Mutations in a nanobody against a Brevibacillus DUF1934 protein

Target, a DUF1934 domain-containing protein from Brevibacillus: MQNVTIQLVITHTADRQTERTELRYPGRAANRENGWYFSYTEQVEGIGEVGTILKIALSEVTLLRQGKLQMKQVFAKGKSSECHYVSPHGRFRMETYTRMLRIEREEERPAAIRTQYQLWLDGQYLGEYELDVRIDWE

Starting nanobody, numbered sequentially like the target: EVQLVESGGGLVQAGGSLRLSCAASGSTLSEIAMGWYRQAPGKQRVVVASITIGGSTYYSNSVKGRFTISRDNAKNTVYLQMNSLKPEDTAVYYCWLEKFNDPFYWGQGTQVTVSS

In silico complex, binder last:
């Protein structure tokens, strides 16, 4: 297990307006047979601490939240994935369509991810998103 | 801290109309989506309508053609115009918004009761 800093930037563009959220977490990294695993704790307004795992495989990225928020979002170019988003307010069907996924590696370790995707919740289209992740290896 | 305040519910005769409002505070209208769910007695909360920051709308099949969602960015407010109301529209209506691609923020709910 190795210490890292995980920086996430979430960008949405609609009507030529860009909205950007930047998050930074201390985390731990582990290499496993099926990819690199990054664990960190999110502080979510109104909910509290949420344990989060980011898995980076060869051509696929999984974002997993566990606890008071539960979800599993899978990014793979040209693929749809479906999961249940579970919160204190209910259970909702979430669908993610990945338009683009790029994983950058330095010395065989993940350094950055960029993915562009569409999101639906209970059949409602929520918009176009870009997630940028940077791993700062200590 | 995001707060959502719903208003406009009440008792109405079948065939009538109501307009629900949801005012958001502690956030900007740069949030990607806002909308409404409803919960009838003994049932799960289900989608009614939503609207994105860019103005794209969604309606469930049960309300399409009768309900209209709109937003007023200057007032941080989303509206649900409900026409041709039926007894099966009776429910608690909850406003929601998505913020930071994270869990939904929900209002307290407003009761809509449609009598025959």
């Amino acid at each position: 297990m190795q210490n890292v800093t995980i920086q996430l930037v979430i960008t949405h563009t609609a009507d030529r307006q860009t909205e950007r959220t930047e998050l930074r977490y201390p985390g731990r990294a582990a290499n496993r047979e099926n990819g690199w695993y990054f664990s960190y704790t999110e502080q979510v307004e109104g909910i509290g601490e949420v344990g989060t795992i980011l898995k980076i495989a060869l051509s696929e990225v999984t974002l997993l939240r566990q606890g008071k928020l539960q979800m599993k979002q899978v990014f793979a170019k040209g693929k749809s994935s479906e999961c249940h988003y579970v919160s204190p307010h209910g259970r909702f069907r979430m669908e993610t369509y990945t338009r683009m996924l790029r994983i950058e590696r330095e010395e065989e370790r993940p350094a950055a991810i960029r993915t562009q995707y569409q999101l639906w919740l209970d059949g409602q289209y929520l918009g176009e998103y870009e997630l940028d992740v940077r791993i700062d290896w200590e | 801290e995001v707060q959502l305040v719903e208003s406009g519910g009440g008792l109405v005769q079948a065939g009538g109309s109501l307009r629900l409002s949801c005012a958001a505070s502690g956030s900007t209208l740069s949030e990607i989506a806002m909308g409404w769910y409803r919960q009838a007695p003994g049932k799960q909360r289900v989608v009614v309508a939503s609207i994105t920051i860019g103005g794209s709308t969604y309606y469930s099949n049960s309300v399409k053609g009768r309900f209209t969602i709109s937003r007023d960015n200057a007032k941080n407010t989303v509206y649900l115009q409900m026409n041709s109301l039926k007894p099966e529209d009776t429910a608690v209506y909850y406003c929601w918004l998505e913020k930071f691609n994270d869990p939904f923020y929900w209002g307290q709910g407003t009761q809509v009761t449609v009598s025959s």

All structures and binding effects here are predictions from modelled interfaces, not measurements.

Variant 1. CDR2 takes isoleucine in place of Thr52, phenylalanine in place of Gly54 and aspartate in place of Tyr58. Thr52 has no stable contact, Gly54 grazes target Asp15, and Tyr58 rests on target Gly123 and Gln124. Predicted binding is impaired relative to the starting design. No reliable pose emerges, though losing the tyrosine's packing may contribute.

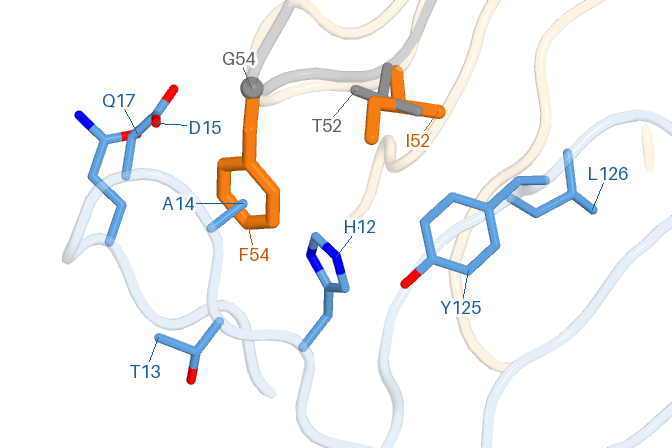
Phe54 and Ile52, laid onto the starting pose near target Ala14, Asp15 and Leu126, with old side chains gray, new ones orange and target residues blue. Each close-up shows one of several predicted models, with close polar atoms joined by dashes; the discussion ignores those that don't recur across predictions.

Variant 2. This has aspartate in place of Gly54, beside target Asp15, and glutamate in place of CDR3 Asp102, which forms a salt bridge with target Arg65 but lies near target Glu42. The computed outcome is a large loss of binding. The model cannot place the binder confidently; both new carboxylates could meet repulsion from nearby target acids.

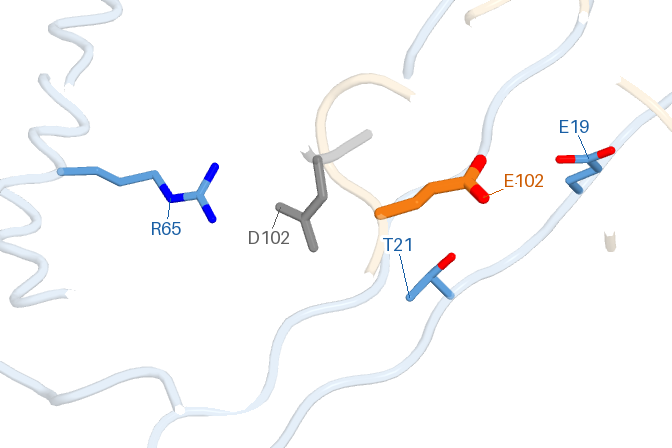
Glutamate in place of Asp102, with target Glu19, Thr21 and Arg65.

Variant 3. CDR2 receives valine in place of Thr52, which has no lasting contact, and glutamate in place of Ile53, which brushes target Ala14 and Asp15. The target is expected to be bound much worse than by the starting design. The pose is uncertain, but an acid beside target Asp15 is a plausible liability.

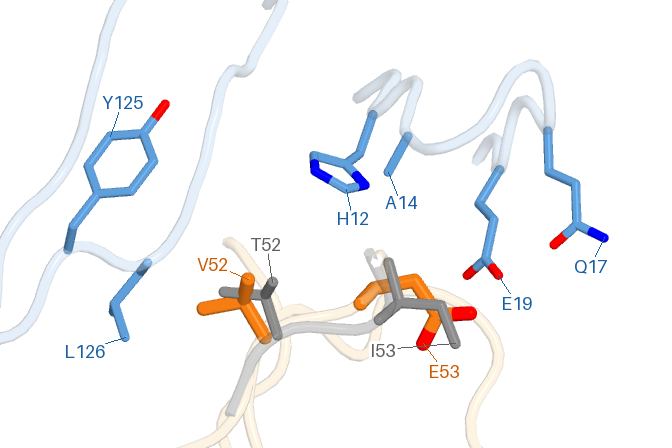
Val52 and Glu53, laid onto the starting pose near target Ala14, Gln17 and Glu19.

Variant 4. The mutations are arginine in place of CDR1 Ile32, isoleucine in place of Gly54 and tryptophan in place of CDR3 Tyr105. Ile32 packs against target His12, Gly54 skims target Asp15, and Tyr105 both lies against and hydrogen-bonds to target Glu45. With these in place, the binder is predicted to underperform the starting design. Without a dependable pose, the cause stays open.

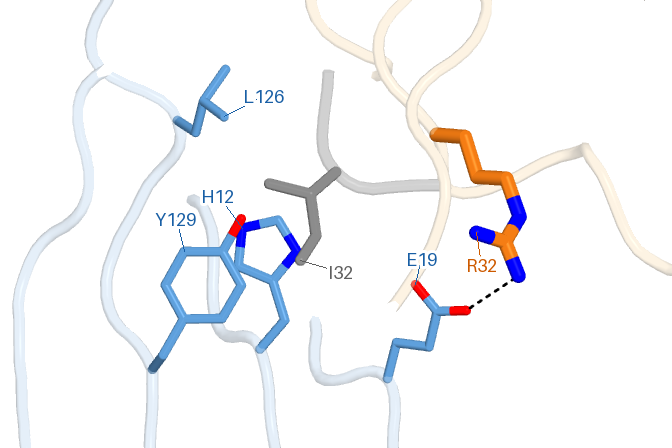
Arginine in place of Ile32, with target His12, Glu19, Leu126 and Tyr129.

Variant 5. This carries leucine in place of Thr52, isoleucine in place of Asn101 and phenylalanine in place of Asp102. Thr52 is essentially free, Asn101 grazes target Arg65, Tyr117 and Leu119, and Asp102 pairs with target Arg65. The model rates it likely a far better binder than the start, and it becomes the current lead.

Leu52 now meets target Ala14 and Leu126. Ile101 packs against target Ile10, Leu23 and Arg65, its backbone bonding to the arginine. Phe102 settles among target Tyr85, Met94, Leu119 and Leu126, with a backbone hydrogen bond to Tyr85. Covering this largely nonpolar strand surface probably outweighs the lost salt bridge, though the credit cannot be divided among the mutations.

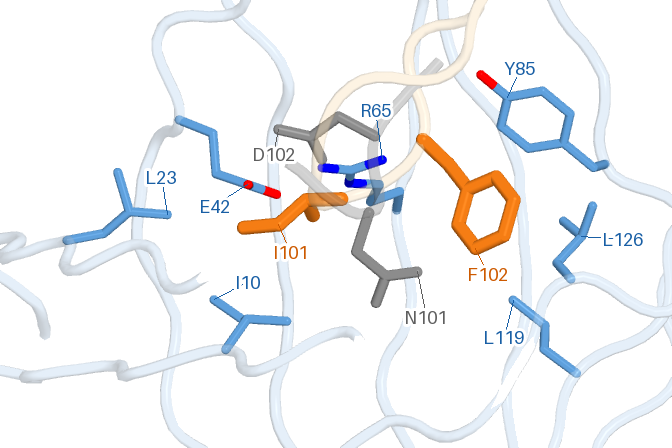
Phe102 and Ile101, with target Ile10, Leu23, Arg65, Tyr85, Leu119 and Leu126.

Variant 6. The lead is given threonine in place of CDR1 Ala33, leucine in place of Phe100 and arginine in place of Phe104. Ala33 just reaches target Leu126, Phe100 covers target Thr21 and Leu23, and Phe104 covers target Leu121 and Leu126. Modelled binding is severely impaired. No convincing pose results; arginine would plausibly be a poor partner for the target leucines.

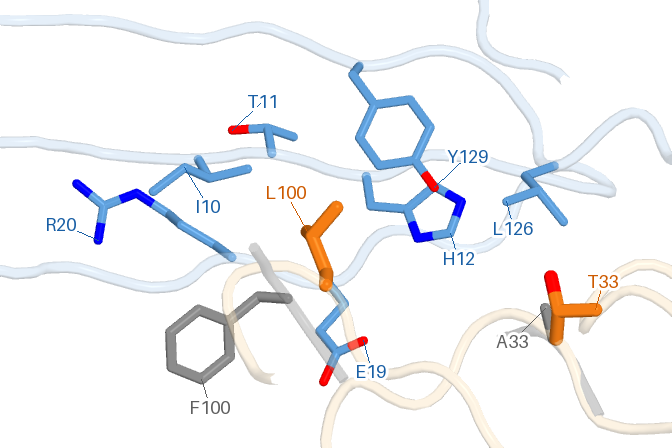
Leu100 and Thr33, laid onto the lead's pose near target Ile10, His12, Glu19 and Leu126.

Variant 7. This has asparagine in place of Ile53, threonine in place of Tyr58, tyrosine in place of Ile101 and glutamate in place of Phe102. Ile53 leans on target Gln17, Tyr58 on target Gly123 and Gln124, and Ile101 and Phe102 cover the nonpolar surface around target Ile10 and Leu119. The predicted outcome is a large loss of binding against the current lead. The pose is unresolved, but burying a charge at binder position 102 is likely costly.

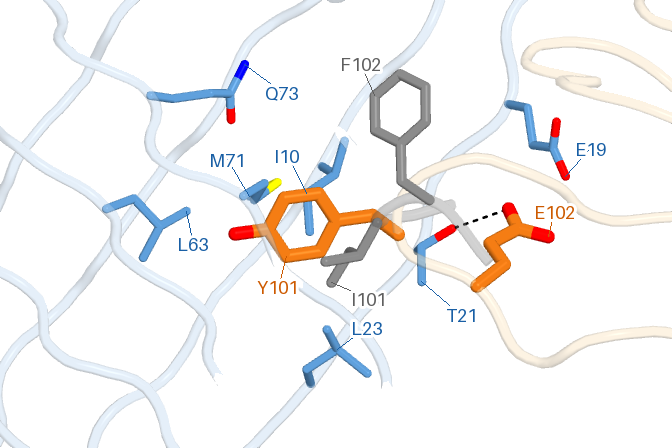
Tyr101 and Glu102, with target Ile10, Leu23, Leu63 and Met71.

Variant 8. The binder takes glycine in place of both Ala33 and Ser50, methionine in place of Phe102 and serine in place of Tyr105. Ala33 grazes target Leu126, CDR2 Ser50 hydrogen-bonds to target Gln124, Phe102 sits against target Met94 and its neighbors, and Tyr105 engages target Glu45. The target is expected to be bound far worse than by the current lead. No pose is trustworthy. With so much trimmed at once, methionine itself cannot be judged.

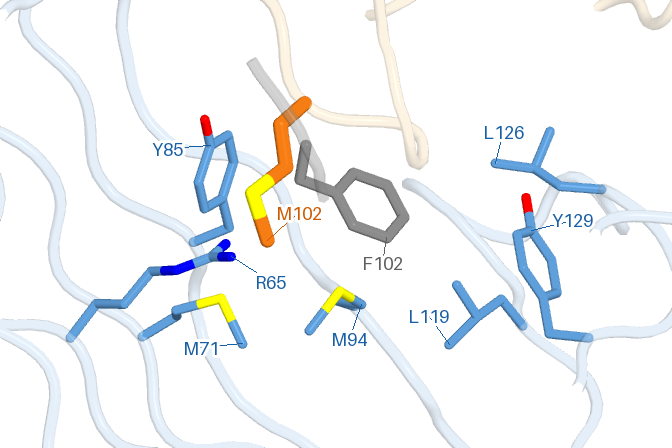
Methionine in place of Phe102, with target Met71, Tyr85, Met94 and Leu119.

Variant 9. CDR3 receives leucine in place of Glu98, proline in place of Phe100, valine in place of Pro103 and isoleucine in place of Phe104. Glu98 lightly contacts target His12 and Tyr129, while the others pack against target Thr21 and Leu23, Val44, and Leu121 and Leu126, respectively. The binder is predicted to outperform the current lead and replaces it.

Leu98 grazes target Leu119, Leu126 and Tyr129, Pro100 meets target Ile10 and Thr21, and Val103 keeps the contact with target Val44. Ile104 packs against target Tyr85, Phe92 and Leu121, with a backbone bond to Tyr85. Removing an acid from nonpolar surroundings may help, as may moving the proline, which frees a backbone amide at binder position 103.

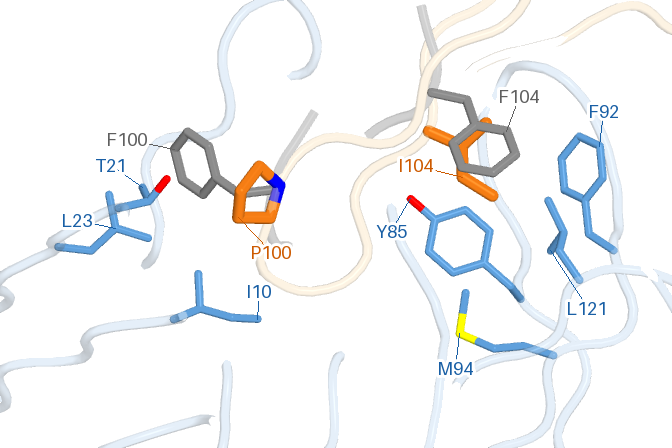
Ile104 and Pro100, with target Ile10, Thr21, Tyr85, Phe92 and Leu121.

Variant 10. This has isoleucine in place of Ser50, proline in place of Ile53, alanine in place of Gly55 and glycine in place of Phe102. The first three contact target Gln124, Glu19 and, faintly, Asp15. Phe102 now occupies a pocket including target Leu63, Met71, Phe75, Met94 and Leu119. By prediction, this is likely a much poorer binder than the current lead.

Ile50 packs against target Gln124 and Leu126 without the serine's hydrogen bond, Pro53 meets target His12 and Ala14, and Ala55 changes little. Gly102 only skims the pocket, and the vacated space is a probable cause.

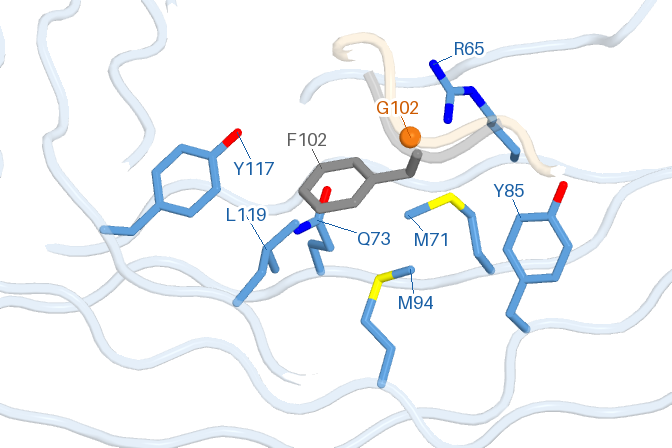
Glycine in place of Phe102, with target Met71, Tyr85, Met94 and Leu119.

Variant 11. CDR1 takes isoleucine in place of Thr28, which has no stable contact, and phenylalanine in place of Glu31, which grazes target Glu19. Computed binding is improved, and this becomes the current lead. Neither new side chain holds a contact, so packing at these positions does not explain the gain. Removing an acid near target Glu19 may relieve repulsion. Elsewhere, framework Arg45 gains packing against target His89, while binder Pro100 loses its packing against target Ile10 and Thr21.

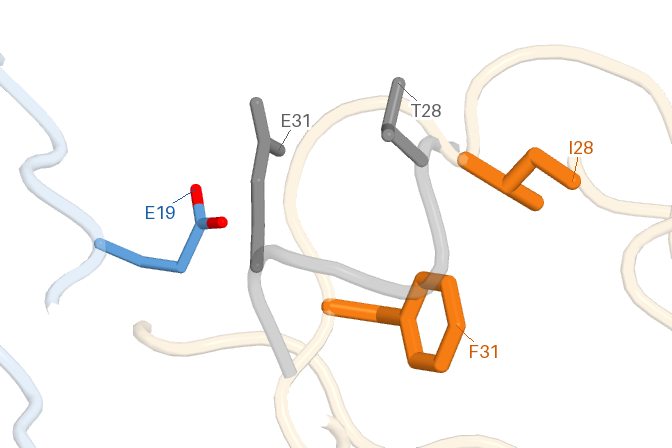
Phe31 and Ile28, with target Glu19.

Variant 12. The mutations are asparagine in place of CDR1 Ser27, valine in place of Ile53, leucine in place of Gly55 and isoleucine in place of Phe102. Ser27 hydrogen-bonds to target Glu45, Ile53 brushes target Gln17, the Gly55 backbone bonds to target Asp15, and Phe102 fills its pocket. The predicted outcome is no real change in binding, so the lead stays.

Asn27, Val53 and Leu55 retain those contacts. Ile102 packs against target Met71, Tyr85, Met94, Leu119 and Tyr129 and keeps the backbone bond to target Arg65, suggesting that the pocket does not require a ring.

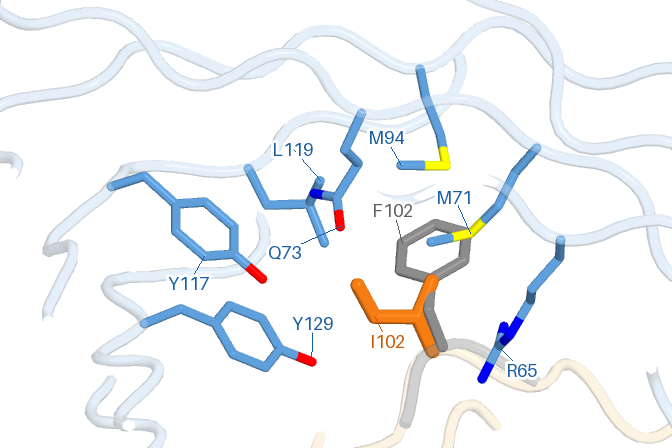
Isoleucine in place of Phe102, with target Arg65, Met71, Met94, Leu119 and Tyr129.

Variant 13. This has leucine in place of Phe102, the pocket residue, and histidine in place of Tyr105, which packs against target Glu45 and bonds to its backbone. The target is expected to be bound about as well as by the current lead, which is kept. Leu102 contacts target Met71 and Leu119, with backbone bonds to target Arg65 and Tyr85. His105 keeps the packing but loses the hydrogen bond, which therefore seems dispensable here.

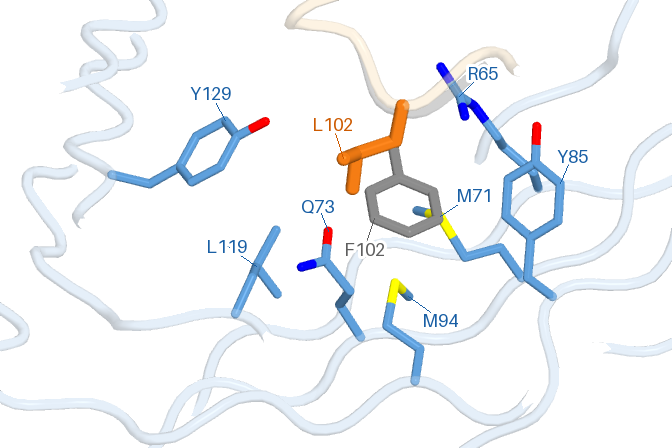
Leucine in place of Phe102, with target Arg65, Met71, Tyr85 and Leu119.

Variant 14. The lead receives valine in place of Ile53, methionine in place of Tyr58, glycine in place of Phe102 and lysine in place of Tyr105. The old residues contact target Gln17 (lightly), Gly123 and Gln124, the Met94 pocket, and Glu45, respectively. The binder is predicted to underperform the current lead by a wide margin. No firm pose is found. Val53 was tolerated in variant 12, whereas Gly102 recurs from variant 10, again pointing toward an empty pocket.

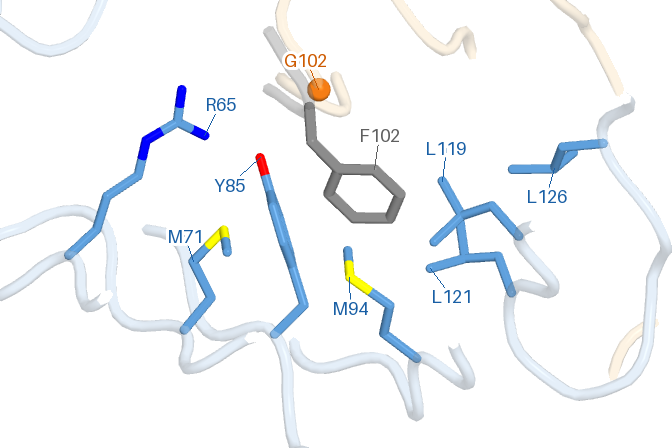
Glycine in place of Phe102, with target Tyr85, Met94, Leu119, Leu121 and Leu126.

Variant 15. This puts tyrosine in place of both Ser50, which hydrogen-bonds to target Gln124, and Leu98, which rests on target Leu126. It is modelled as likely a far poorer binder than the current lead. Tyr50 packs against target Gln124 and Leu126 and bonds to the backbone of target Tyr125, while Tyr98 reaches target Leu119, Leu126 and Tyr129. These added contacts do not explain the loss. However, binder Ser50 and framework Tyr37 no longer supply hydrogen bonds to target Gln124, and two rings may crowd this area.

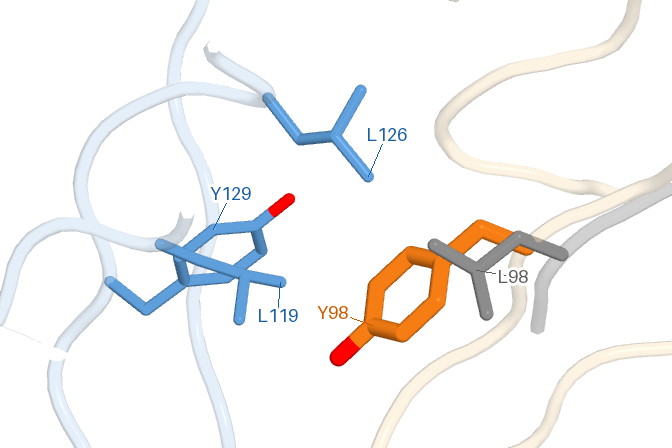
Tyrosine in place of Leu98, with target Leu119, Leu126 and Tyr129.

The best design is variant 11, which also carries the mutations of variants 5 and 9. It has a confidently modelled interface and is predicted to bind far better than the start.

Final nanobody: EVQLVESGGGLVQAGGSLRLSCAASGSILSFIAMGWYRQAPGKQRVVVASILIGGSTYYSNSVKGRFTISRDNAKNTVYLQMNSLKPEDTAVYYCWLLKPIFVIYWGQGTQVTVSS

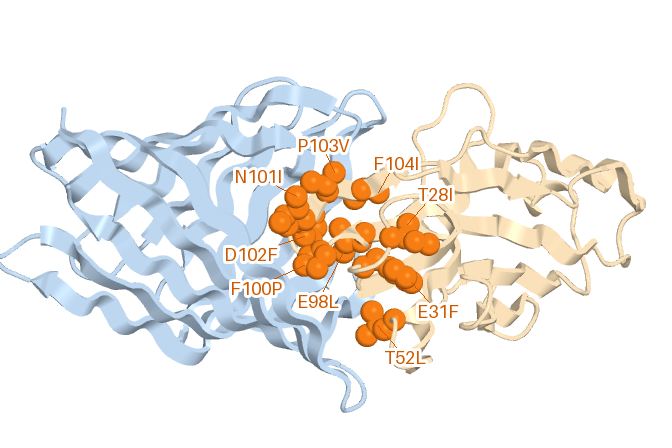
The final complex, with the target pale blue, the binder pale orange and side chains differing from the start as orange spheres.

The predictions favor a nonpolar CDR3 laid against the target's strands. Binder position 102 suits phenylalanine, isoleucine or leucine, set against target Met94, Leu119 and their neighbors. Around it, the best design uses Leu52 and Leu98 against target Leu126, Val103 against target Val44 and Leu69, and Ile104 against target Tyr85 and Leu121. The backbones of binder Ile101, Phe102 and Ile104 add hydrogen bonds to target Arg65 or Tyr85.

At the edges, the models favor keeping binder Tyr37, Ser50 and Tyr58 around target Gln124, Trp106 against target His89 and Phe92, and tyrosine or histidine at binder position 105 beside target Glu45. They disfavor glycine or an acid at binder position 102, charge at 104, replacement of Ser50, and acids facing target Asp15 or Glu19. Each of these preferences is inferred from mutations made in combination.